The starting design is a 64-residue minibinder whose three helices lie against a largely helical surface of a DNA alkylation repair protein from Brevibacillus. All structures and effects on binding described here come from computational prediction, not from laboratory measurement.

Target sequence: MLSSLLPFTLLAEREYQYVAMDLLEKRKKQLTPEHLPWIVHWITTKSWWDTVDYLAAHTTGKLFSLYPELIRPNVTAWVQGDDIWLARTAILFQLSYKAKTDQELLFSLIESCAASNQFFIQKAIGWSLREYAKTEPEAVRGFAERTVLSNLSKREALKHLG

Starting design: MSREEVKQELLERLKSAKRFAKYFKKRFGDEDPDFLDYLEDEIEDQEKLIDDPEFLDEFKKNFL

Backbone model:
Amino acid sequence: MLSSLLPFTLLAEREYQYVAMDLLEKRKKQLTPEHLPWIVHWITTKSWWDTVDYLAAHTTGKLFSLYPELIRPNVTAWVQGDDIWLARTAILFQLSYKAKTDQELLFSLIESCAASNQFFIQKAIGWSLREYAKTEPEAVRGFAERTVLSNLSKREALKHLG
Amino acid sequence: MSREEVKQELLERLKSAKRFAKYFKKRFGDEDPDFLDYLEDEIEDQEKLIDDPEFLDEFKKNFL
């Protein structure tokens, strides 16, 4: 049986999405792999960057920290697929991981998306690198120097490194 | 859909994002101030793009 998170398909208005986010945040330690399809459905339905970024960093990031075996099969498929919000989630789910960030995976996922001309992908690349630079500034600087990134991604990634 | 109609839809979504940021600040602002700062910065960045035809075309393509 799916949990109390199941009503996402009934969310017609953004205000209902905010209530669902509040419930998810209160129960995020109780997330299980069975919740992933519903999180994916929410990310891909009525998407906008504010709700997707919350789901990426707080919900998906938490689920994947509890169940790391879910990470690679899902995020590799997402960056190769057609849904920009799943690709953005793959780039952003480690946003709060700090020293626990899988650097090789983060850089590989960004490289998979680096040629995108989509604003929301370029911003996600820049934001994820800017945030990770707070933990590993020299790794991010080196990656940005050796990798062909869009001007927007590179400017955002290096914004606080000077 | 005309570019003016696309712009008006983007403006409505920016209003919604501002309401989300106010909700987030009230409910979670003390718990995650960095994410709140991100939301506010992103809204400001997109407001600078409201008349950018390349951004409006991308918004239409991906959301309308």
């Amino acid at each position: 049986m799916l949990s109390s998170l199941l009503p996402f398909t009934l969310l017609a208005e953004r205000e209902y999405q905010y209530v669902a986010m509040d419930l998810l945040e209160k129960r995020k330690k109780q997330l299980t792999p069975e919740h992933l399809p519903w999180i994916v459905h929410w990310i891909t339905t009525k998407s906008w960057w504010d709700t997707v970024d919350y789901l990426a960093a707080h919900t998906t990031g938490k689920l994947f920290s509890l169940y790391p075996e879910l990470i690679r099969p899902n995020v590799t498929a997402w960056v190769q697929g057609d849904d920009i919000w799943l690709a953005r989630t793959a780039i952003l789910f480690q946003l709060s991981y700090k020293a626990k960030t899988d650097q090789e995976l983060l850089f590989s996922l960004i490289e998979s998306c680096a040629a995108s001309n989509q604003f929301f992908i370029q911003k996600a690349i820049g934001w994820s690198l800017r945030e990770y630079a707070k933990t590993e500034p020299e790794a991010v600087r080196g990656f940005a120097e050796r990798t062909v990134l869009s001007n927007l991604s590179k400017r955002e990634a290096l914004k606080h490194l000077g | 859909m005309s570019r003016e109609e696309v712009k008006q839809e983007l403006l409505e979504r920016l209003k919604s994002a501002k309401r989300f940021a106010k909700y987030f600040k009230k409910r979670f602002g003390d718990e995650d101030p960095d994410f709140l700062d991100y939301l506010e910065d992103e809204i400001e960045d997109q407001e600078k793009l409201i008349d950018d035809p390349e951004f409006l075309d991308e918004f239409k393509k991906n959301f309308l």

Helix 1 runs from the target's W48 past its Y18 and D22. Helix 2 covers the target's W49, D53, K123 and W127, while helix 3 meets its W48, F119 and F120. Each mutant is built on and compared with the baseline, the best design so far, and its substitutions carry forward only if it becomes the new baseline.

L39V shortens a helix 2 leucine that rests on the target's W49. Compared with the baseline, it produces equivalent predicted binding. Valine still reaches W49, so the extra carbon seems dispensable.

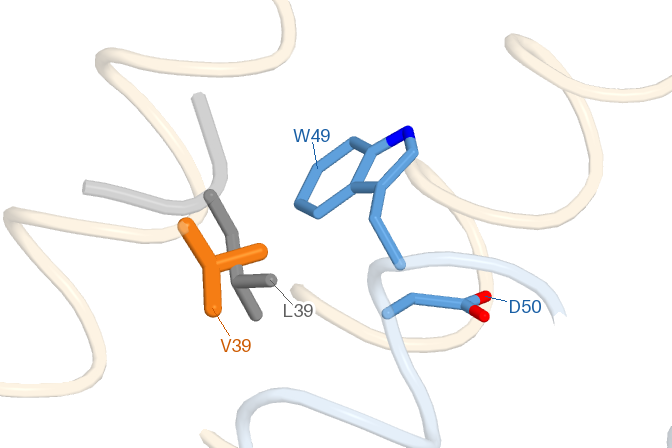
L39V is shown near target W49 and D50, with the old side chain gray, the new one orange and target residues blue. These views use one predicted model apiece and draw its polar contacts as dashes; the text follows the consensus of the predictions, so the two can differ.

A17D/Y38H/E42M/N62I alters all three helices. Binder A17 grazes target W48, W49 and D50, and Y38 hydrogen-bonds to target D53 and R88. E42 pairs with target K123, and N62 contacts target I84 and Q118. This mutant is predicted to bind far worse. The model finds no reliable placement for it, so contacts cannot identify the cause.

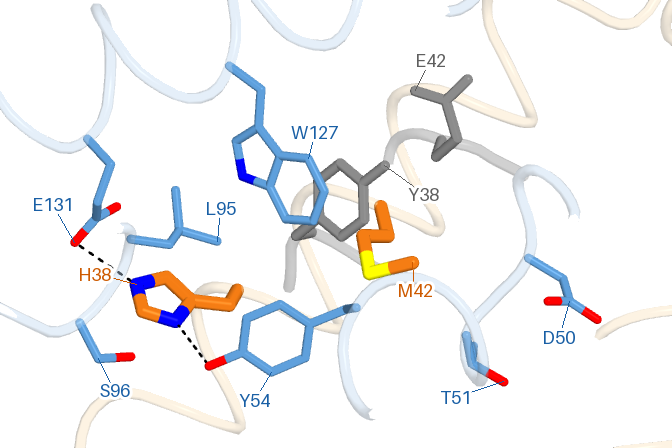
Y38H and E42M are shown with target residues including D50, Y54 and W127.

A17S adds a hydroxyl to the helix 1 alanine at the edge of target W48, W49 and D50. With this substitution, binding is expected to be better, and the mutant becomes the baseline. Serine hydrogen-bonds to W48 and D50, apparently satisfying nearby polar groups while adding little bulk.

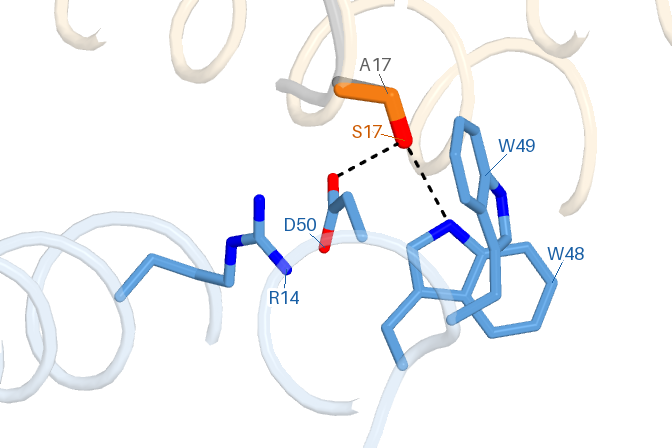
A17S is shown beside target R14, W48, W49 and D50.

F20V removes a helix 1 ring that lies against target Y18, M21, D50 and T51. Once it is in the sequence, predicted affinity is lower. Of those partners valine keeps only Y18, and it is probably too short to span the patch.

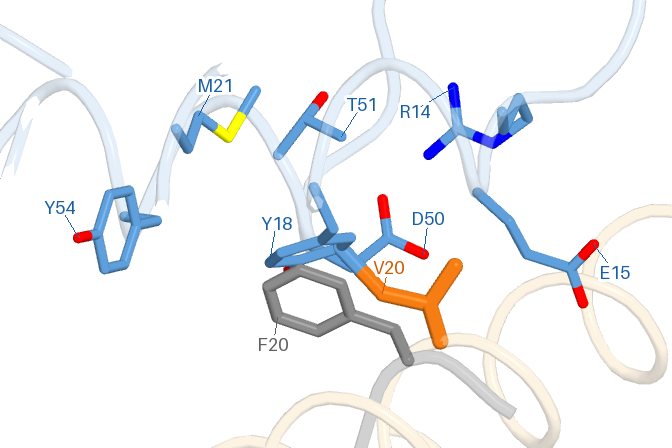
F20V is shown with target Y18, M21, D50 and T51.

Y38H, now alone, replaces the helix 2 tyrosine that touches target W49 and W127 and hydrogen-bonds to target D53 and R88. It produces tighter predicted binding than the baseline and is kept. Histidine retains the D53 bond and the W127 contact but gives up the others. The smaller polar ring may fit more comfortably, though the contacts alone do not explain the gain.

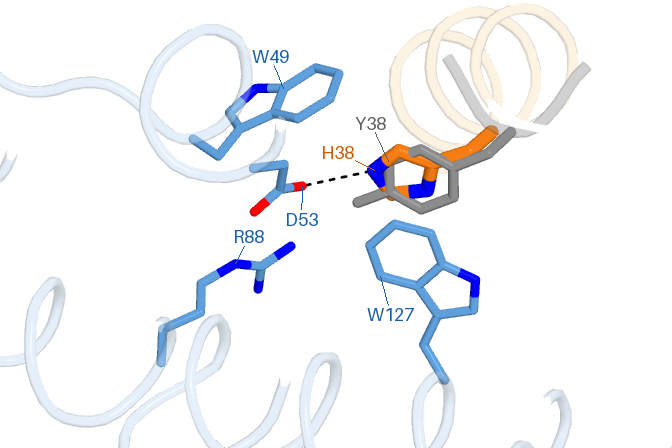
Y38H is shown among target W49, D53, R88 and W127.

D41E lengthens a helix 2 acid that has no consistent target partner. The mutant is predicted to bind about equally well. Glutamate forms a salt bridge with target K159 but also approaches target E156, so attraction and repulsion may cancel.

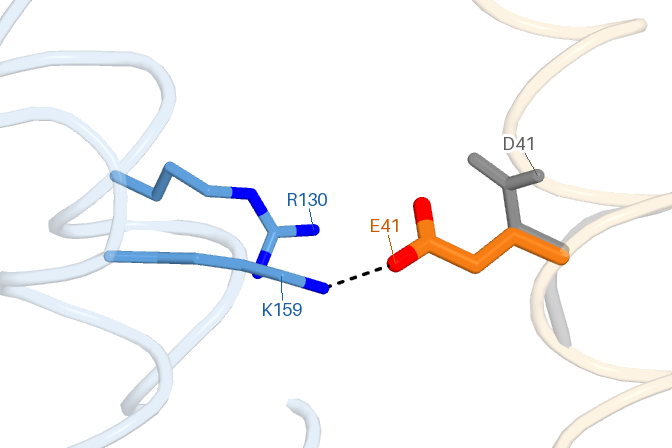
D41E is shown near target R130 and K159.

S17V replaces the serine that hydrogen-bonds to target W48 and D50. If it is made, binding is expected to be poorer. Valine touches target W49 and D50 but makes neither bond, which supports the hydroxyl as the source of serine's advantage.

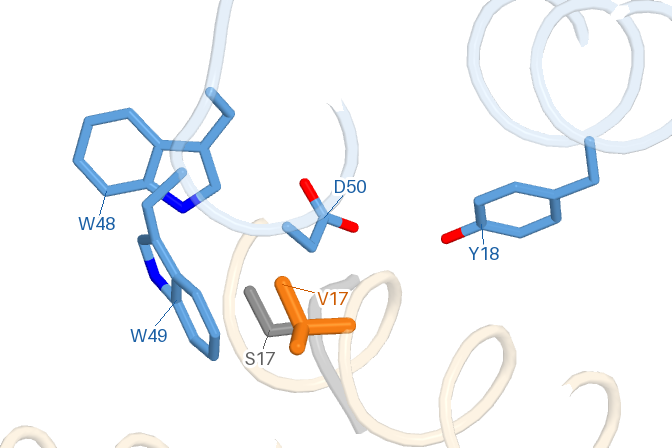
S17V is shown beside target Y18, W48, W49 and D50.

H38M/I43L changes two helix 2 residues: the histidine bonded to target D53 and an isoleucine resting on target W49. With both in place, affinity is expected to be lower. Leucine preserves the W49 contact, while methionine meets target L95 and W127 but loses D53. The missing hydrogen bond is a plausible cause, although neither substitution is tested alone.

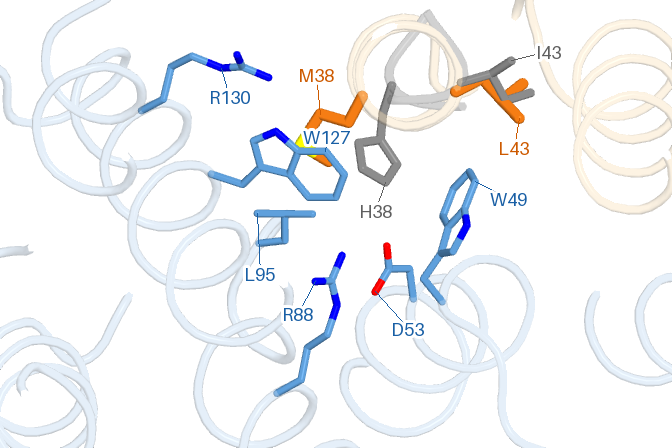
H38M and I43L are shown with target W49, D53, L95 and W127.

R13M/F20N/F24M/F35T replaces an arginine lying on target W48 and three phenylalanines that together cover target Y18, M21, D50, T51, D53, Y54 and W127. The set produces far looser predicted binding than the baseline. Both methionines maintain the old contacts, but N20 keeps only target Y18 and T35 only target W127. Binder H38 also loses its bond to target D53. Reduced aromatic coverage probably matters, with no single substitution clearly responsible.

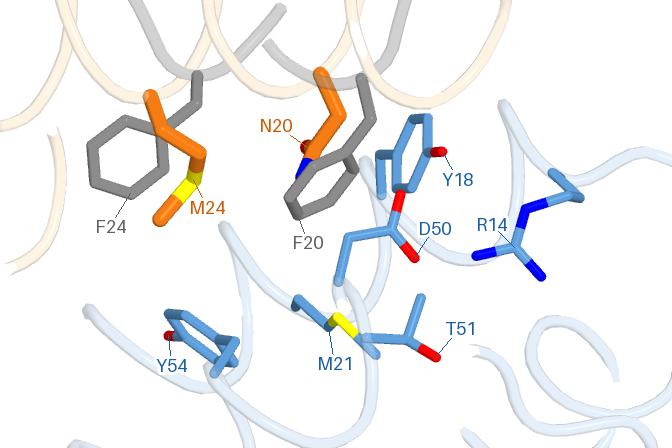
F20N and F24M are shown with target Y18, M21, D50 and Y54.

R27K/E58I alters a helix 1 arginine paired with target D22 and a helix 3 glutamate that hydrogen-bonds to the target's Q118 and F119 backbone. This mutant is predicted to bind worse. Lysine preserves the salt bridge, whereas isoleucine scarcely reaches either partner, suggesting that the cost lies in the lost polar contacts at position 58.

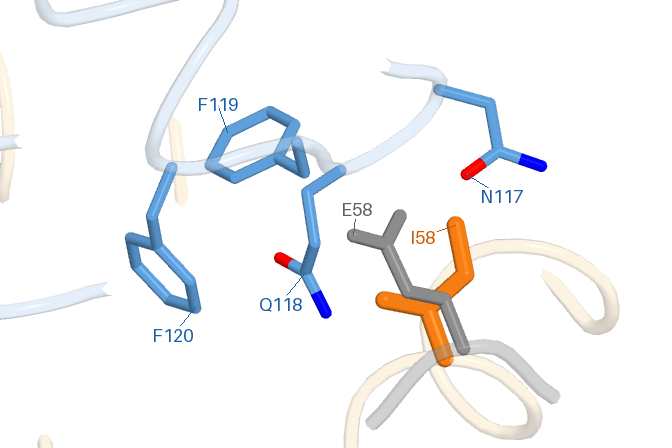
E58I is shown beside target N117, Q118, F119 and F120.

F55I removes a helix 3 ring that leans on the target's F119. Binding is expected to be poorer with this change. Isoleucine only brushes F119, and binder F59 leaves target W48 for target F119 and F120. The original ring may therefore both supply contact and keep its neighbor in place.

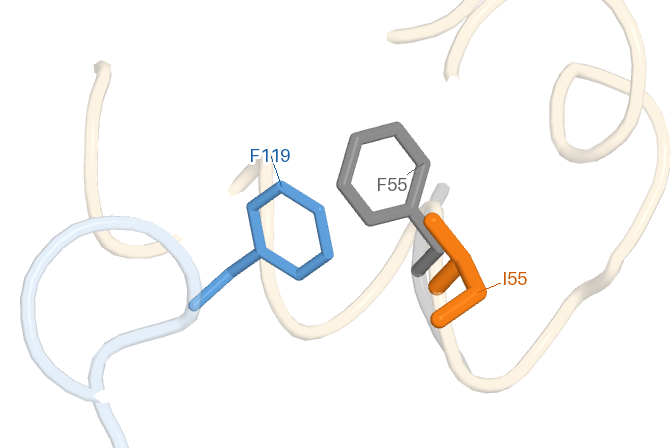
F55I is shown next to target F119.

D32L replaces an aspartate in the binder's first loop that touches and hydrogen-bonds to target H58. Once it is made, predicted affinity is essentially unchanged. Leucine still lies against H58, so the hydrogen bond seems either minor or replaceable by nonpolar contact.

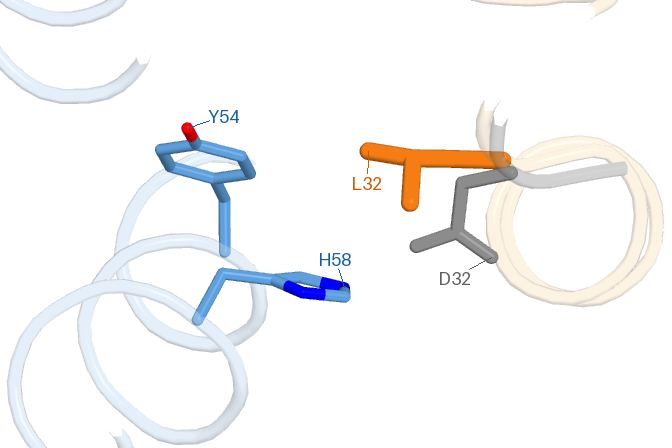
D32L is shown with target Y54 and H58.

Y23H/E42M changes a helix 1 tyrosine bonded to the backbone of target Y18 and a helix 2 glutamate that touches target W49 and pairs with target K123. Together they produce tighter predicted binding and join the baseline. Histidine contacts target Y18 and M21 and hydrogen-bonds to target D22. Methionine settles among target W49, F120 and K123, while binder D41 takes over the salt bridge. Either the new bond or the added nonpolar packing could account for the gain.

Both Y38H and E42M have now appeared in improved designs, which casts suspicion on A17D in the earlier four-substitution mutant that carried them. It would put an acid beside target D50, though it is not tested alone.

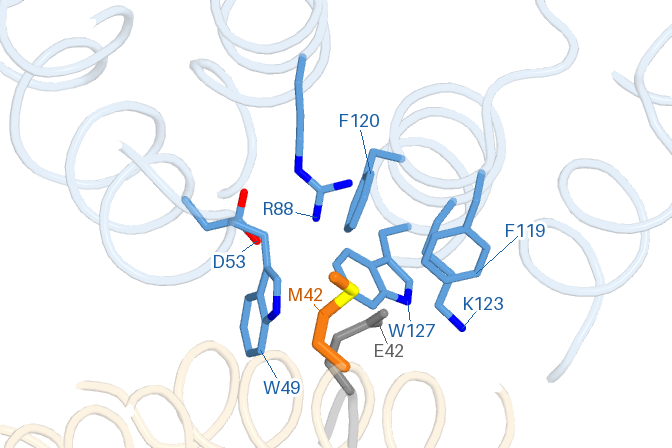
E42M is shown among target W49, F119, F120 and K123.

R13A truncates the helix 1 arginine that lies on target W48. The mutant is predicted to bind less well. Alanine loses W48 and merely grazes target R14, suggesting that a long side chain is needed to cover the indole ring.

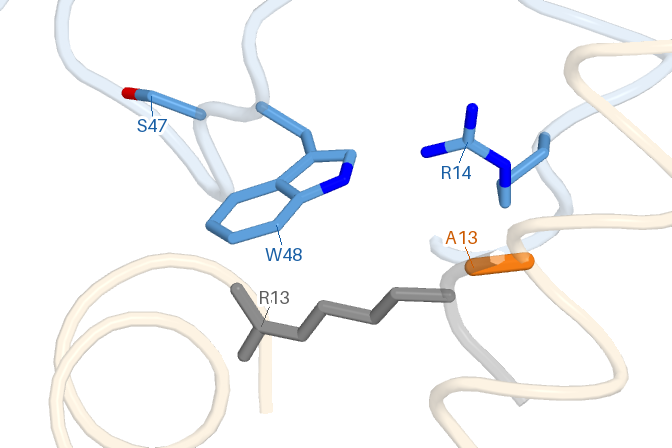
R13A is shown near target R14, S47 and W48.

H23V/D41F replaces the histidine that meets target Y18, M21 and D22 and the aspartate paired with target K123. If both are made, binding is expected to be poorer. Valine has no lasting target contact, and phenylalanine lies against target E156 with no charge to offer K123. Either loss could contribute.

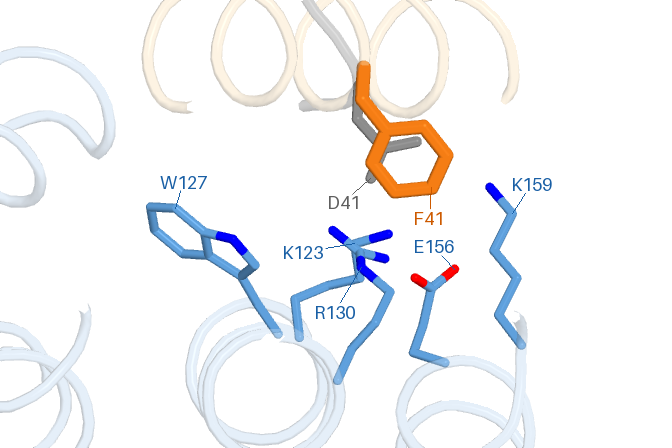
D41F is shown with target K123, R130, E156 and K159.

D41E/E44A lengthens that same partner of target K123 and trims a helix 2 glutamate with no regular target contact. With these in the sequence, computed affinity is about the same. E41 pairs with target K123 and R130 but remains close to target E156, which may limit any benefit. A44 stays uninvolved.

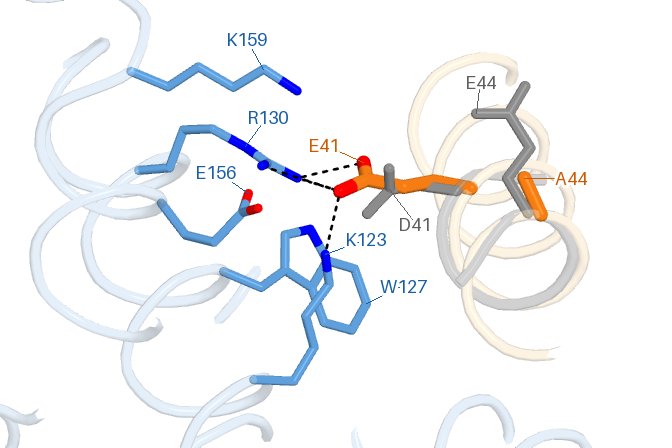
D41E and E44A are shown with target K123, R130 and E156.

R13E/S16D/F28Y/N62I changes four binder residues. R13 rests on target W48, S16 hydrogen-bonds to target R14, F28 touches target D22 and E25, and N62 skims target Q118. The combination produces predicted binding equivalent to the baseline. E13 still covers W48, D16 forms a salt bridge with R14, and Y28 hydrogen-bonds to D22. I62 reaches target I84, W85 and F120, but binder F63 loses the first two. Gains and losses may offset one another.

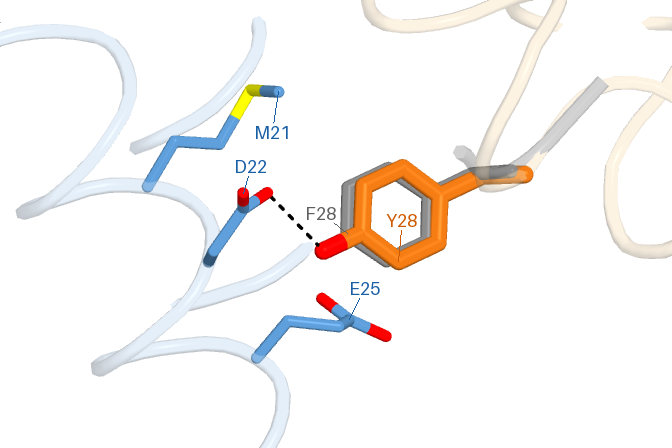
F28Y is shown beside target M21, D22 and E25.

S16D/Q46L/E58Q/N62I repeats two of those substitutions and also changes Q46, hydrogen-bonded to target W49, and E58, resting on target Q118. This mutant is predicted to bind better, and it becomes the baseline. L46 nestles among target W48, W49, F119 and F120, and I62 meets target I84 and F120. Q58 bonds to the target backbone at N117 and F119, while D16 makes backbone hydrogen bonds with target R14 and Y18. Filling the aromatic cluster with leucine is an attractive explanation, but the credit belongs to the set.

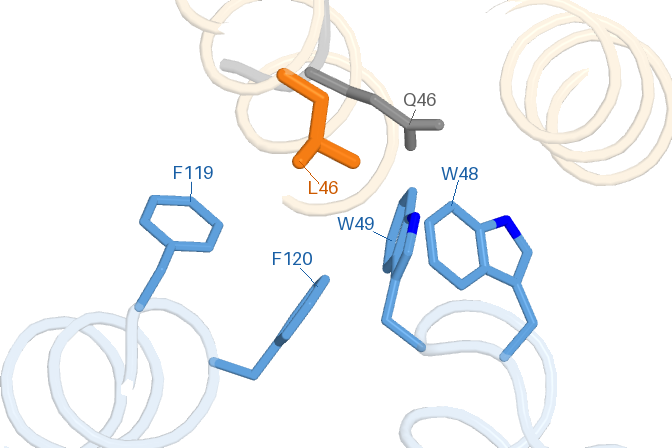
Q46L is shown among target W48, W49, F119 and F120.

M42V/D45G/I62R/F63I alters residues around that cluster. Binder M42 touches target W49, F119, F120 and K123, and D45 pairs with the same lysine. Binder I62 and F63 between them cover target W48, I84, W85 and F120. With these substitutions, binding is expected to be far poorer. V42 loses both target phenylalanines, G45 loses the salt bridge, and R62 trades its nonpolar partners for target Q118, although I63 keeps its position's contacts. The losses probably add up.

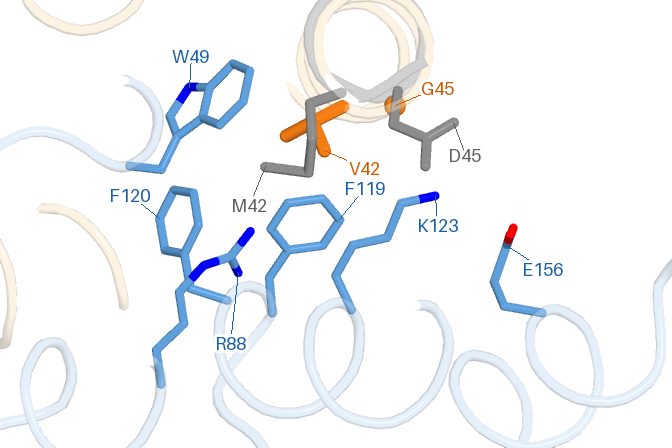
M42V and D45G are shown with target W49, F119, F120 and K123.

The best design overall is S16D/A17S/Y23H/Y38H/E42M/Q46L/E58Q/N62I. It is predicted to bind far better than the starting design, and its interface is modelled with confidence.

Final design: MSREEVKQELLERLKDSKRFAKHFKKRFGDEDPDFLDHLEDMIEDLEKLIDDPEFLDQFKKIFL

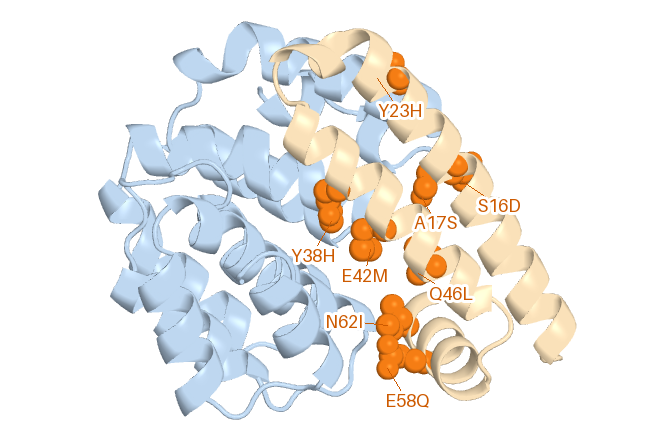
The final complex is shown with the target pale blue, the binder pale orange and the side chains that differ from the start as orange spheres.

The predictions favor a binder that covers the target's W48, W49, F119 and F120 with substantial nonpolar side chains. Binder M42, L46, F55, F59, I62 and F63 do this, helped by a long side chain at position 13. A second patch, from target Y18 and M21 to target Y54 and W127, is covered by the binder's rings at 20, 24 and 35. Of all these positions, 13, 20 and 55 have the support of single substitutions.

The favored polar groups are closely matched to their partners: serine at 17 for target W48 and D50, and histidine at 38 for target D53. Combined substitutions also point, less directly, to histidine at 23, a hydrogen-bonding side chain at 58 and acids near target K123. Binder positions 32, 39 and 44 tolerate the changes tried. The predictions argue against shrinking the interface phenylalanines, replacing the polar residues at 17, 23, 38 or 58 with nonpolar ones, and counting on extra salt bridges where a like charge lies close by.